Engineer: The target is a bacterial carbon monoxide dehydrogenase, or possibly one domain of it.

Target sequence: MDVSGSYTFNASRERVWALLMDPAVLSSCVPGCDRFEPDGEDRYKVTMTVGLAAITGTYEGTVVLTDRIEHTSYRLIVEGQGRPGFVKGTSAIVLRPDEATTIVDVTATVQTGGPIARVGQRLIGGVAKMMLDRFFACLKAKLDVV

Starting binder: SLAGLPPGERSRAAVALAWASLLFNPINLVYRPYERVRRRRAARGISEEQDPEEYEREILAELEPAVEELMARA

Predicted structure:
Amino acid sequence: MDVSGSYTFNASRERVWALLMDPAVLSSCVPGCDRFEPDGEDRYKVTMTVGLAAITGTYEGTVVLTDRIEHTSYRLIVEGQGRPGFVKGTSAIVLRPDEATTIVDVTATVQTGGPIARVGQRLIGGVAKMMLDRFFACLKAKLDVV
Amino acid sequence: SLAGLPPGERSRAAVALAWASLLFNPINLVYRPYERVRRRRAARGISEEQDPEEYEREILAELEPAVEELMARA
């Protein structure tokens, strides 16, 4: 499964980077985890639980933040397992300045296996894109202080 | 919780956790609606391979409100 997005912010690269690195902003724009613990440098064991009225699910795995270049880019390496099957993937986040604006490019490549293989990869990618778009819409709203 | 980490580590941990959420939760969200729609279609005598675009549309109709609910729970 491949997911990508490109998001333009009316702010400098330094301001957009600060937004992307801010724990308060991130916790307000994306669902948190049930549990996490450090498992090495910039490496965490995580438990992700969805507990909606009609949808429940749990994934356990690891995430590594790597290749961080301040104000410029970073990468994530993930792997995990849950009832739907396993997932392994990478994501790259790159900030490009364009005059007074900043463009954030996101690419992710995810491999899945087990029961989830019966689900179309375009469907899973579509849900991932919906979540990604909402995350960046939330970030843009945090940047626009009233 | 992030409060147990030094401030610089809190930032890097928060980034890692946010992206883990964005990568794991789409799969967490999709599997149960997929199975429910599959069962409804099977009860109507419609195979998994019939009308794949309609199949996806039916699943997405259940998922769009779920994505809204999950993302609003910041």

Analyst: All structures and binding changes here are computed predictions, not measurements.

Engineer: What does the first trial, P26→L/I27→V in the binder, do?

Analyst: Predicted binding is essentially unchanged, so the starting design remains the current lead. Leucine keeps proline's contacts with target V127, A128 and M131 and adds I124. The smaller valine still reaches target Y59, P84, V87 and I116, so both nonpolar patches stay covered.

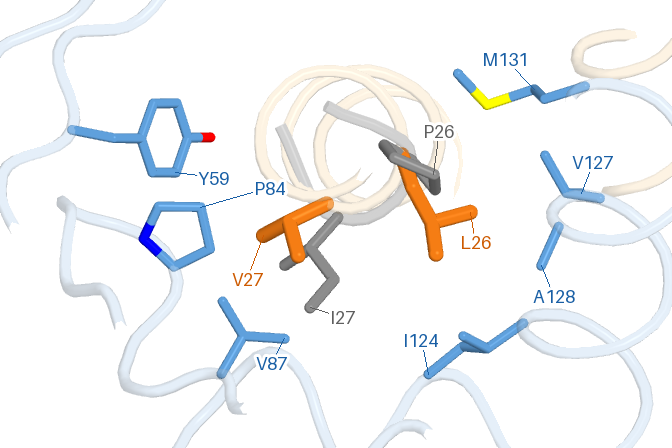
Binder P26→L/I27→V near target Y59, V87, I124 and M131, with old side chains gray, new ones orange and target residues blue. In every panel, a dashed line is a polar contact in that particular model; the text follows the consensus of the predictions, so the two can differ.

Engineer: What about L22→A/R73→N?

Analyst: Predicted affinity decreases, and the pair is dropped. In the binder's first helix, L22 rests against target V30, M131 and F135, contacts that alanine loses. In the second helix, R73 only grazes target G51 and L52, so the lost hydrophobic packing at 22 is the likelier cause.

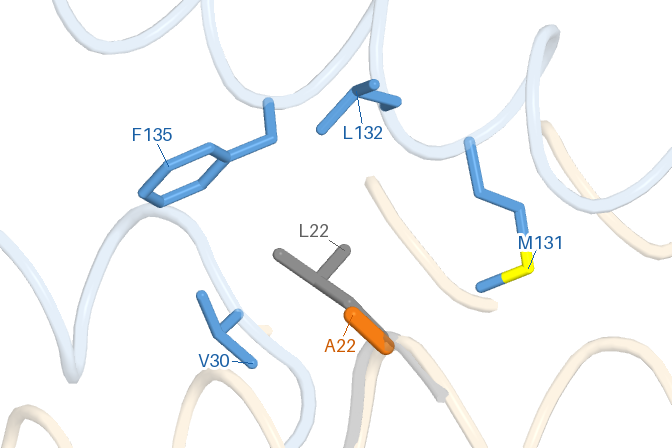
Binder L22→A beside target V30, M131, L132 and F135.

Engineer: How does F24→Y/N28→H fare?

Analyst: The modelled interaction is about as strong, and the current lead stays. Tyrosine fills much the same pocket, around target M48, Y59 and V87, and hydrogen-bonds to the backbone of T62 and E79. Histidine keeps asparagine's bond to the target M48 backbone but loses the one to T58. Gains and losses may cancel.

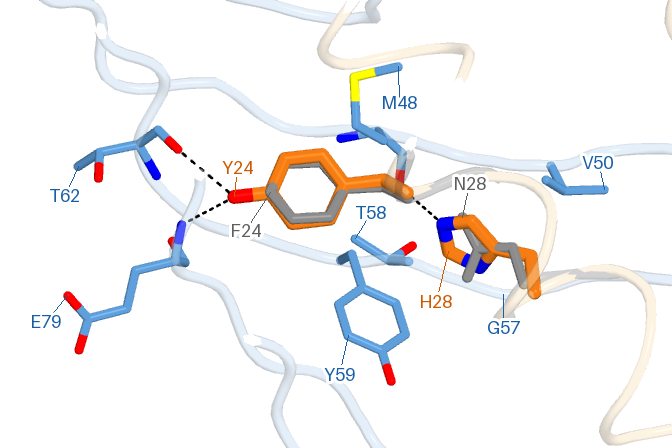
Binder F24→Y/N28→H among target M48, T58, Y59, T62 and E79.

Engineer: And R10→W/M71→K?

Analyst: That variant is predicted to bind far worse and is discarded. Tryptophan firms up a faint contact with target P23, but lysine loses methionine's hold on target P31, M131, R134 and F135. A positive charge probably suits this greasy patch poorly, especially beside an arginine, though the trial doesn't separate the substitutions.

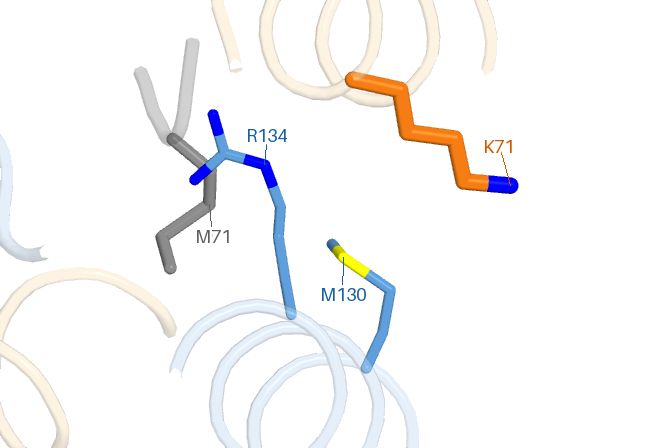
Binder M71→K near target M130 and R134, with the old binder overlaid on the new pose.

Engineer: What happens with L70→F/M71→L?

Analyst: Predicted affinity holds about level, so neither is kept. Phenylalanine extends from target P31 to V50, L52 and M131, while leucine at 71 retains only target M131 and R134. The larger ring may make up for its neighbor's shorter reach.

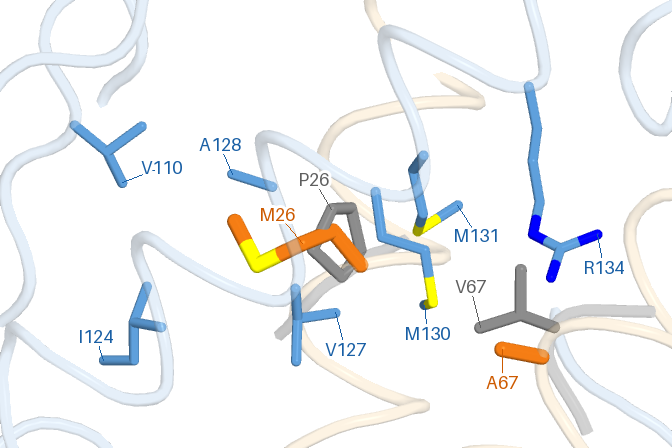
Binder L70→F/M71→L is listed separately below.

Engineer: And P26→M/V67→A?

Analyst: Predicted binding is about the same, and the current lead stands. Methionine adds target V110 and I124 to proline's contacts, while alanine keeps target M130 but loses M131. Extra nonpolar coverage from the first helix may offset the loss from the second.

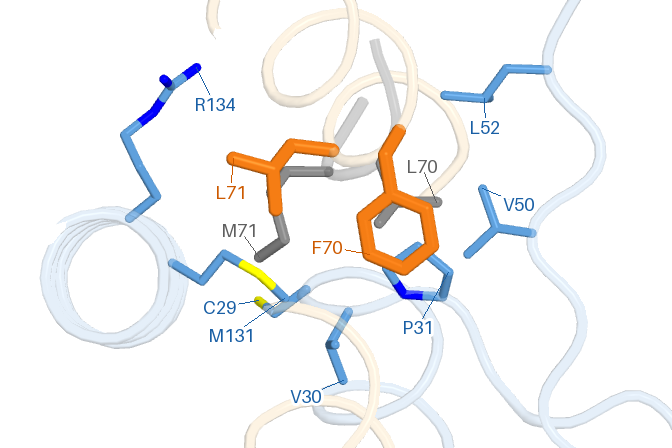
Binder L70→F/M71→L beside target P31, V50, L52, M131 and R134.

Engineer: What does L2→R/R12→L give?

Analyst: The modelled interaction gets weaker, so both are dropped. In the binder's opening loop, arginine loses leucine's contact with target F36. Leucine at 12 touches target L65 and R68 but cannot replace arginine's salt bridge to target D42. Either loss could matter.

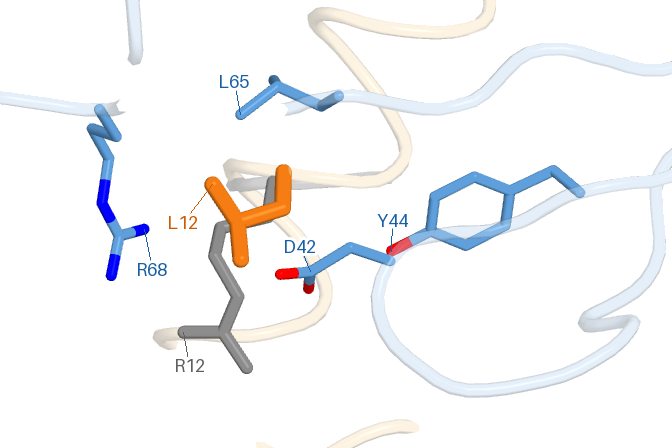
Binder R12→L near target D42, Y44, L65 and R68.

Engineer: How about A16→W/A18→Y?

Analyst: This is computed to be strongly unfavorable and isn't kept. Tryptophan stays on target Y44 but trades V63 for L65, and tyrosine spreads from target L26 to S27, V30, P31 and G32. Meanwhile binder S11 and R12 lose contacts, suggesting that the rings shift a helix that alanines let sit close.

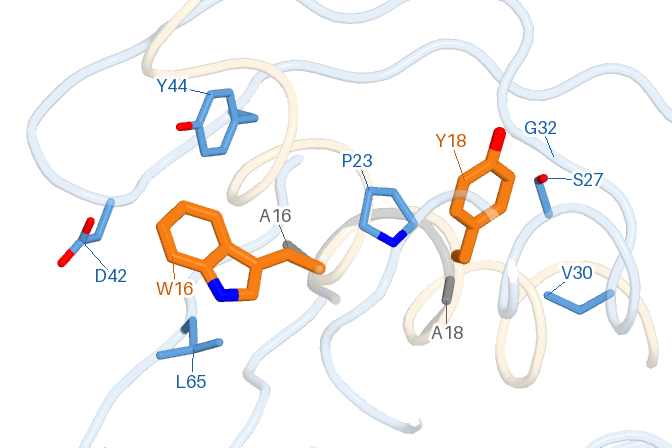
Binder A16→W/A18→Y among target S27, V30, G32, Y44 and L65.

Engineer: And A18→I/S21→Y?

Analyst: Predicted binding is sharply reduced, leaving the current lead in place. Isoleucine reaches past target L26 to V30 and F135. Tyrosine lies against target V30, P31, M48 and V50 but loses serine's hydrogen bond to the P31 backbone. Both trials that enlarge A18 fare badly, which hints at crowding, although neither isolates it.

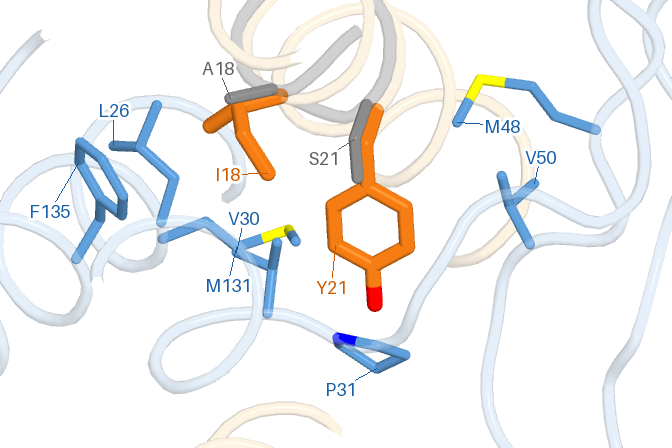
Binder A18→I/S21→Y beside target L26, V30, P31, M48 and F135.

Engineer: What comes of W19→L/M71→W?

Analyst: Predicted affinity decreases steeply, and the pair is discarded. Binder W19 fills a hydrophobic pocket and hydrogen-bonds to target Y74. Leucine still touches target Y74, L76 and I93, but loses that bond along with V106, L132 and F136. Tryptophan at 71 keeps methionine's partners, so the underfilled pocket is the likelier explanation.

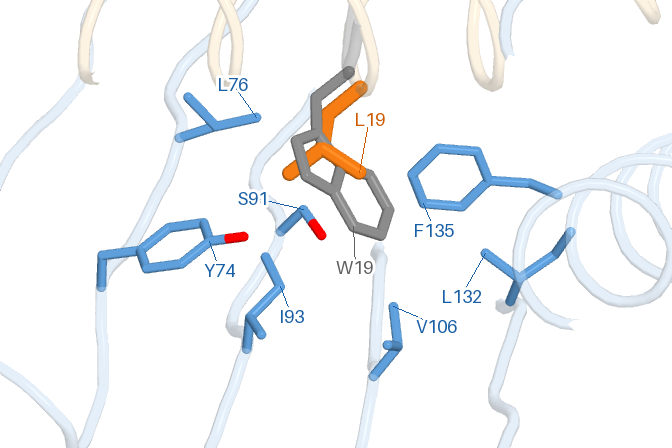
Binder W19→L among target Y74, L76, I93, V106 and L132.

Engineer: What about S21→R/P33→Y?

Analyst: Predicted binding is improved, and this becomes the current lead. Arginine gives up serine's bond to the target P31 backbone, but runs along V30, G32 and M48 and forms a salt bridge with target D34. Tyrosine touches target I55 just as proline does, though replacing a proline may steady the helix. Either substitution could be responsible.

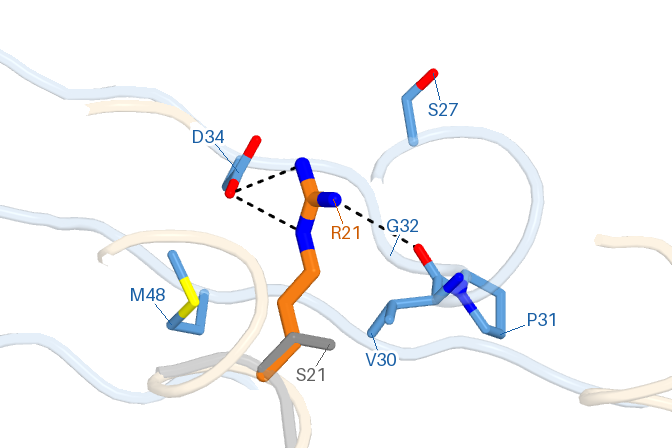
Binder S21→R near target V30, P31, G32, D34 and M48.

Engineer: On that background, what does S11→A/R21→G do?

Analyst: Predicted affinity hardly moves, so the current lead keeps S11 and R21. Alanine loses the hydrogen bond to the target M21 backbone, and glycine loses the bridge to target D34. Neither link appears essential, although new contacts, including a bond from binder E9 to target Y44, may compensate.

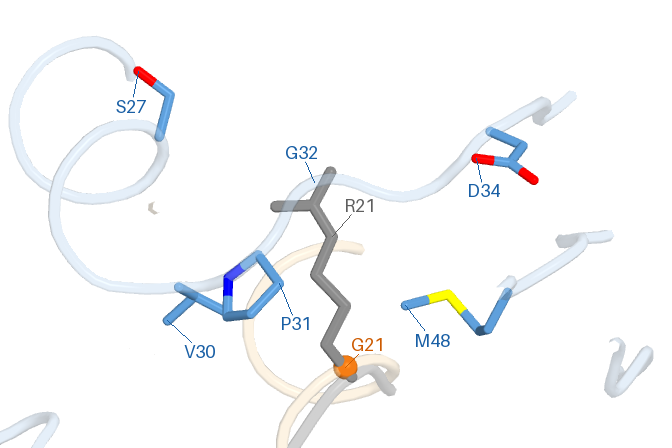
Binder R21→G near target V30, G32, D34 and M48.

Engineer: And S1→R/E48→N?

Analyst: The variant is predicted to bind worse and is dropped. Arginine settles against target F36, which serine only brushes, and binder loop position 48 has no stable target partner before or after. The contacts don't explain this result.

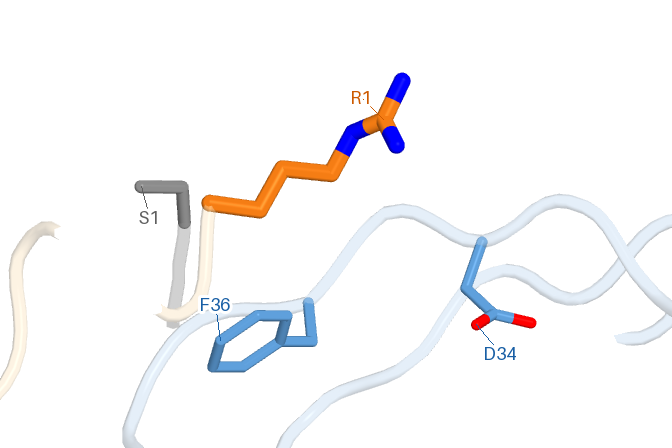
Binder S1→R beside target D34 and F36.

Engineer: How does P26→L/R32→Y fare?

Analyst: The modelled interaction gets stronger, and both join the current lead. Leucine covers target V127, A128 and M131, as proline does. Tyrosine stays on target I55 and loses arginine's bond to the T56 backbone, but removes a positive charge near target R83. Relieved repulsion is plausible, since replacing P26 brings no gain in the earlier pairs, but their partners and background differ.

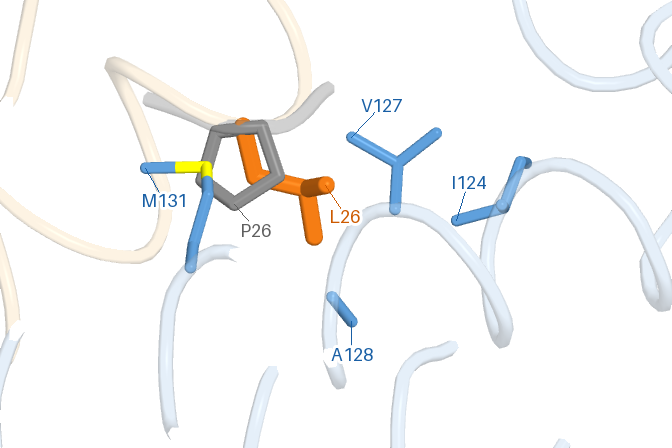
Binder P26→L beside target I124, V127, A128 and M131.

Engineer: What happens with N28→D/E64→R?

Analyst: Predicted binding is effectively unchanged, and neither is adopted. Aspartate keeps the contact with target V50 and the hydrogen bond to Y59, but loses asparagine's bond to the I55 backbone. Binder position 64 touches target M130 with either charge, suggesting that the side chain's carbon stretch makes that contact.

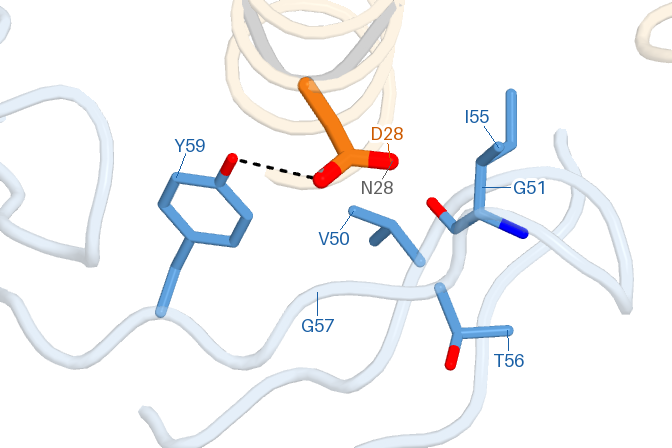
Binder N28→D near target V50, I55 and Y59.

Engineer: And I27→V/N28→D?

Analyst: This is computed to be roughly neutral, so the current lead stands. Valine preserves isoleucine's contacts with target P84, V87 and I116. Aspartate still bonds to target Y59, while the backbone bond moves from target I55 to G57.

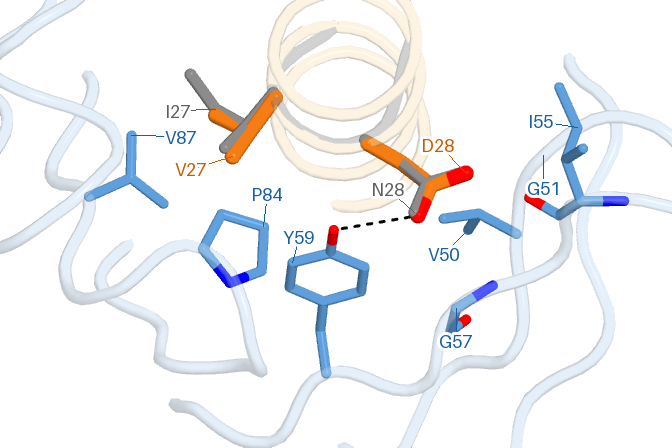
Binder I27→V/N28→D among target V50, G57, Y59, P84 and V87.

Engineer: What about N28→D/R73→Q?

Analyst: Predicted affinity stays about the same, and the pair isn't kept. Aspartate again holds target Y59 and swaps I55 for G57. Glutamine, like arginine, only skims target L52, consistent with a peripheral position.

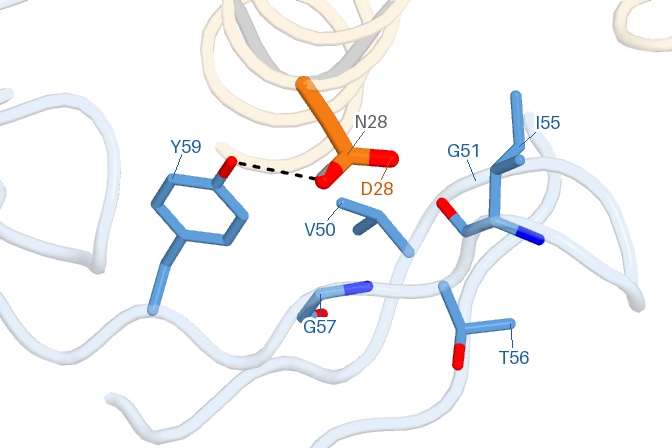
Binder N28→D beside target V50, I55, G57 and Y59.

Engineer: Which design is best overall?

Analyst: The one carrying S21→R/P26→L/R32→Y/P33→Y, which is predicted to bind far better than the start and has a confidently modelled interface.

Final binder: SLAGLPPGERSRAAVALAWARLLFNLINLVYYYYERVRRRRAARGISEEQDPEEYEREILAELEPAVEELMARA

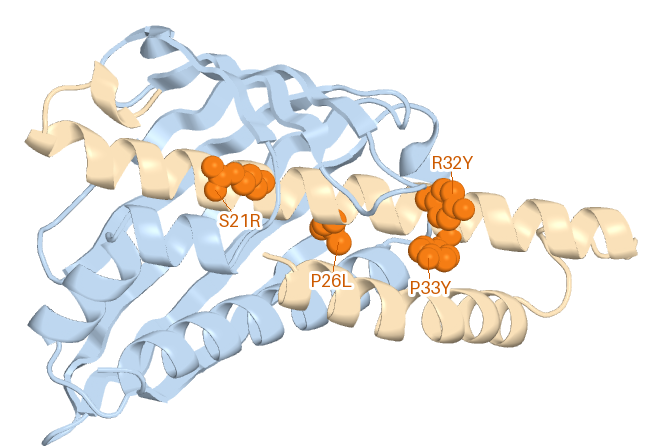
The final complex, with the target pale blue, the binder pale orange and side chains that differ from the start as orange spheres.

Engineer: What does this target want from a binder?

Analyst: The predictions favor a close-fitting, largely hydrophobic first helix. Binder W19 fills the pocket around target L76, I93 and F136, L22 covers target V30 and F135, and an aromatic ring at 24 sits by target Y59 and V87. Binder positions 26 and 27 accept different nonpolar side chains, and 28 accepts several hydrogen-bonding ones. On the second helix, a nonpolar residue at 71 suits the patch by target R134 and F135.

Around that core, the predictions favor keeping binder L2 against target F36 and binder R12 paired with target D42. They also favor binder R21 with Y33, and L26 with Y32, though only as pairs. They appear to disfavor bulk at binder 16 and 18, smaller side chains at 19 and 22, and positive charge close to target R83 or R134.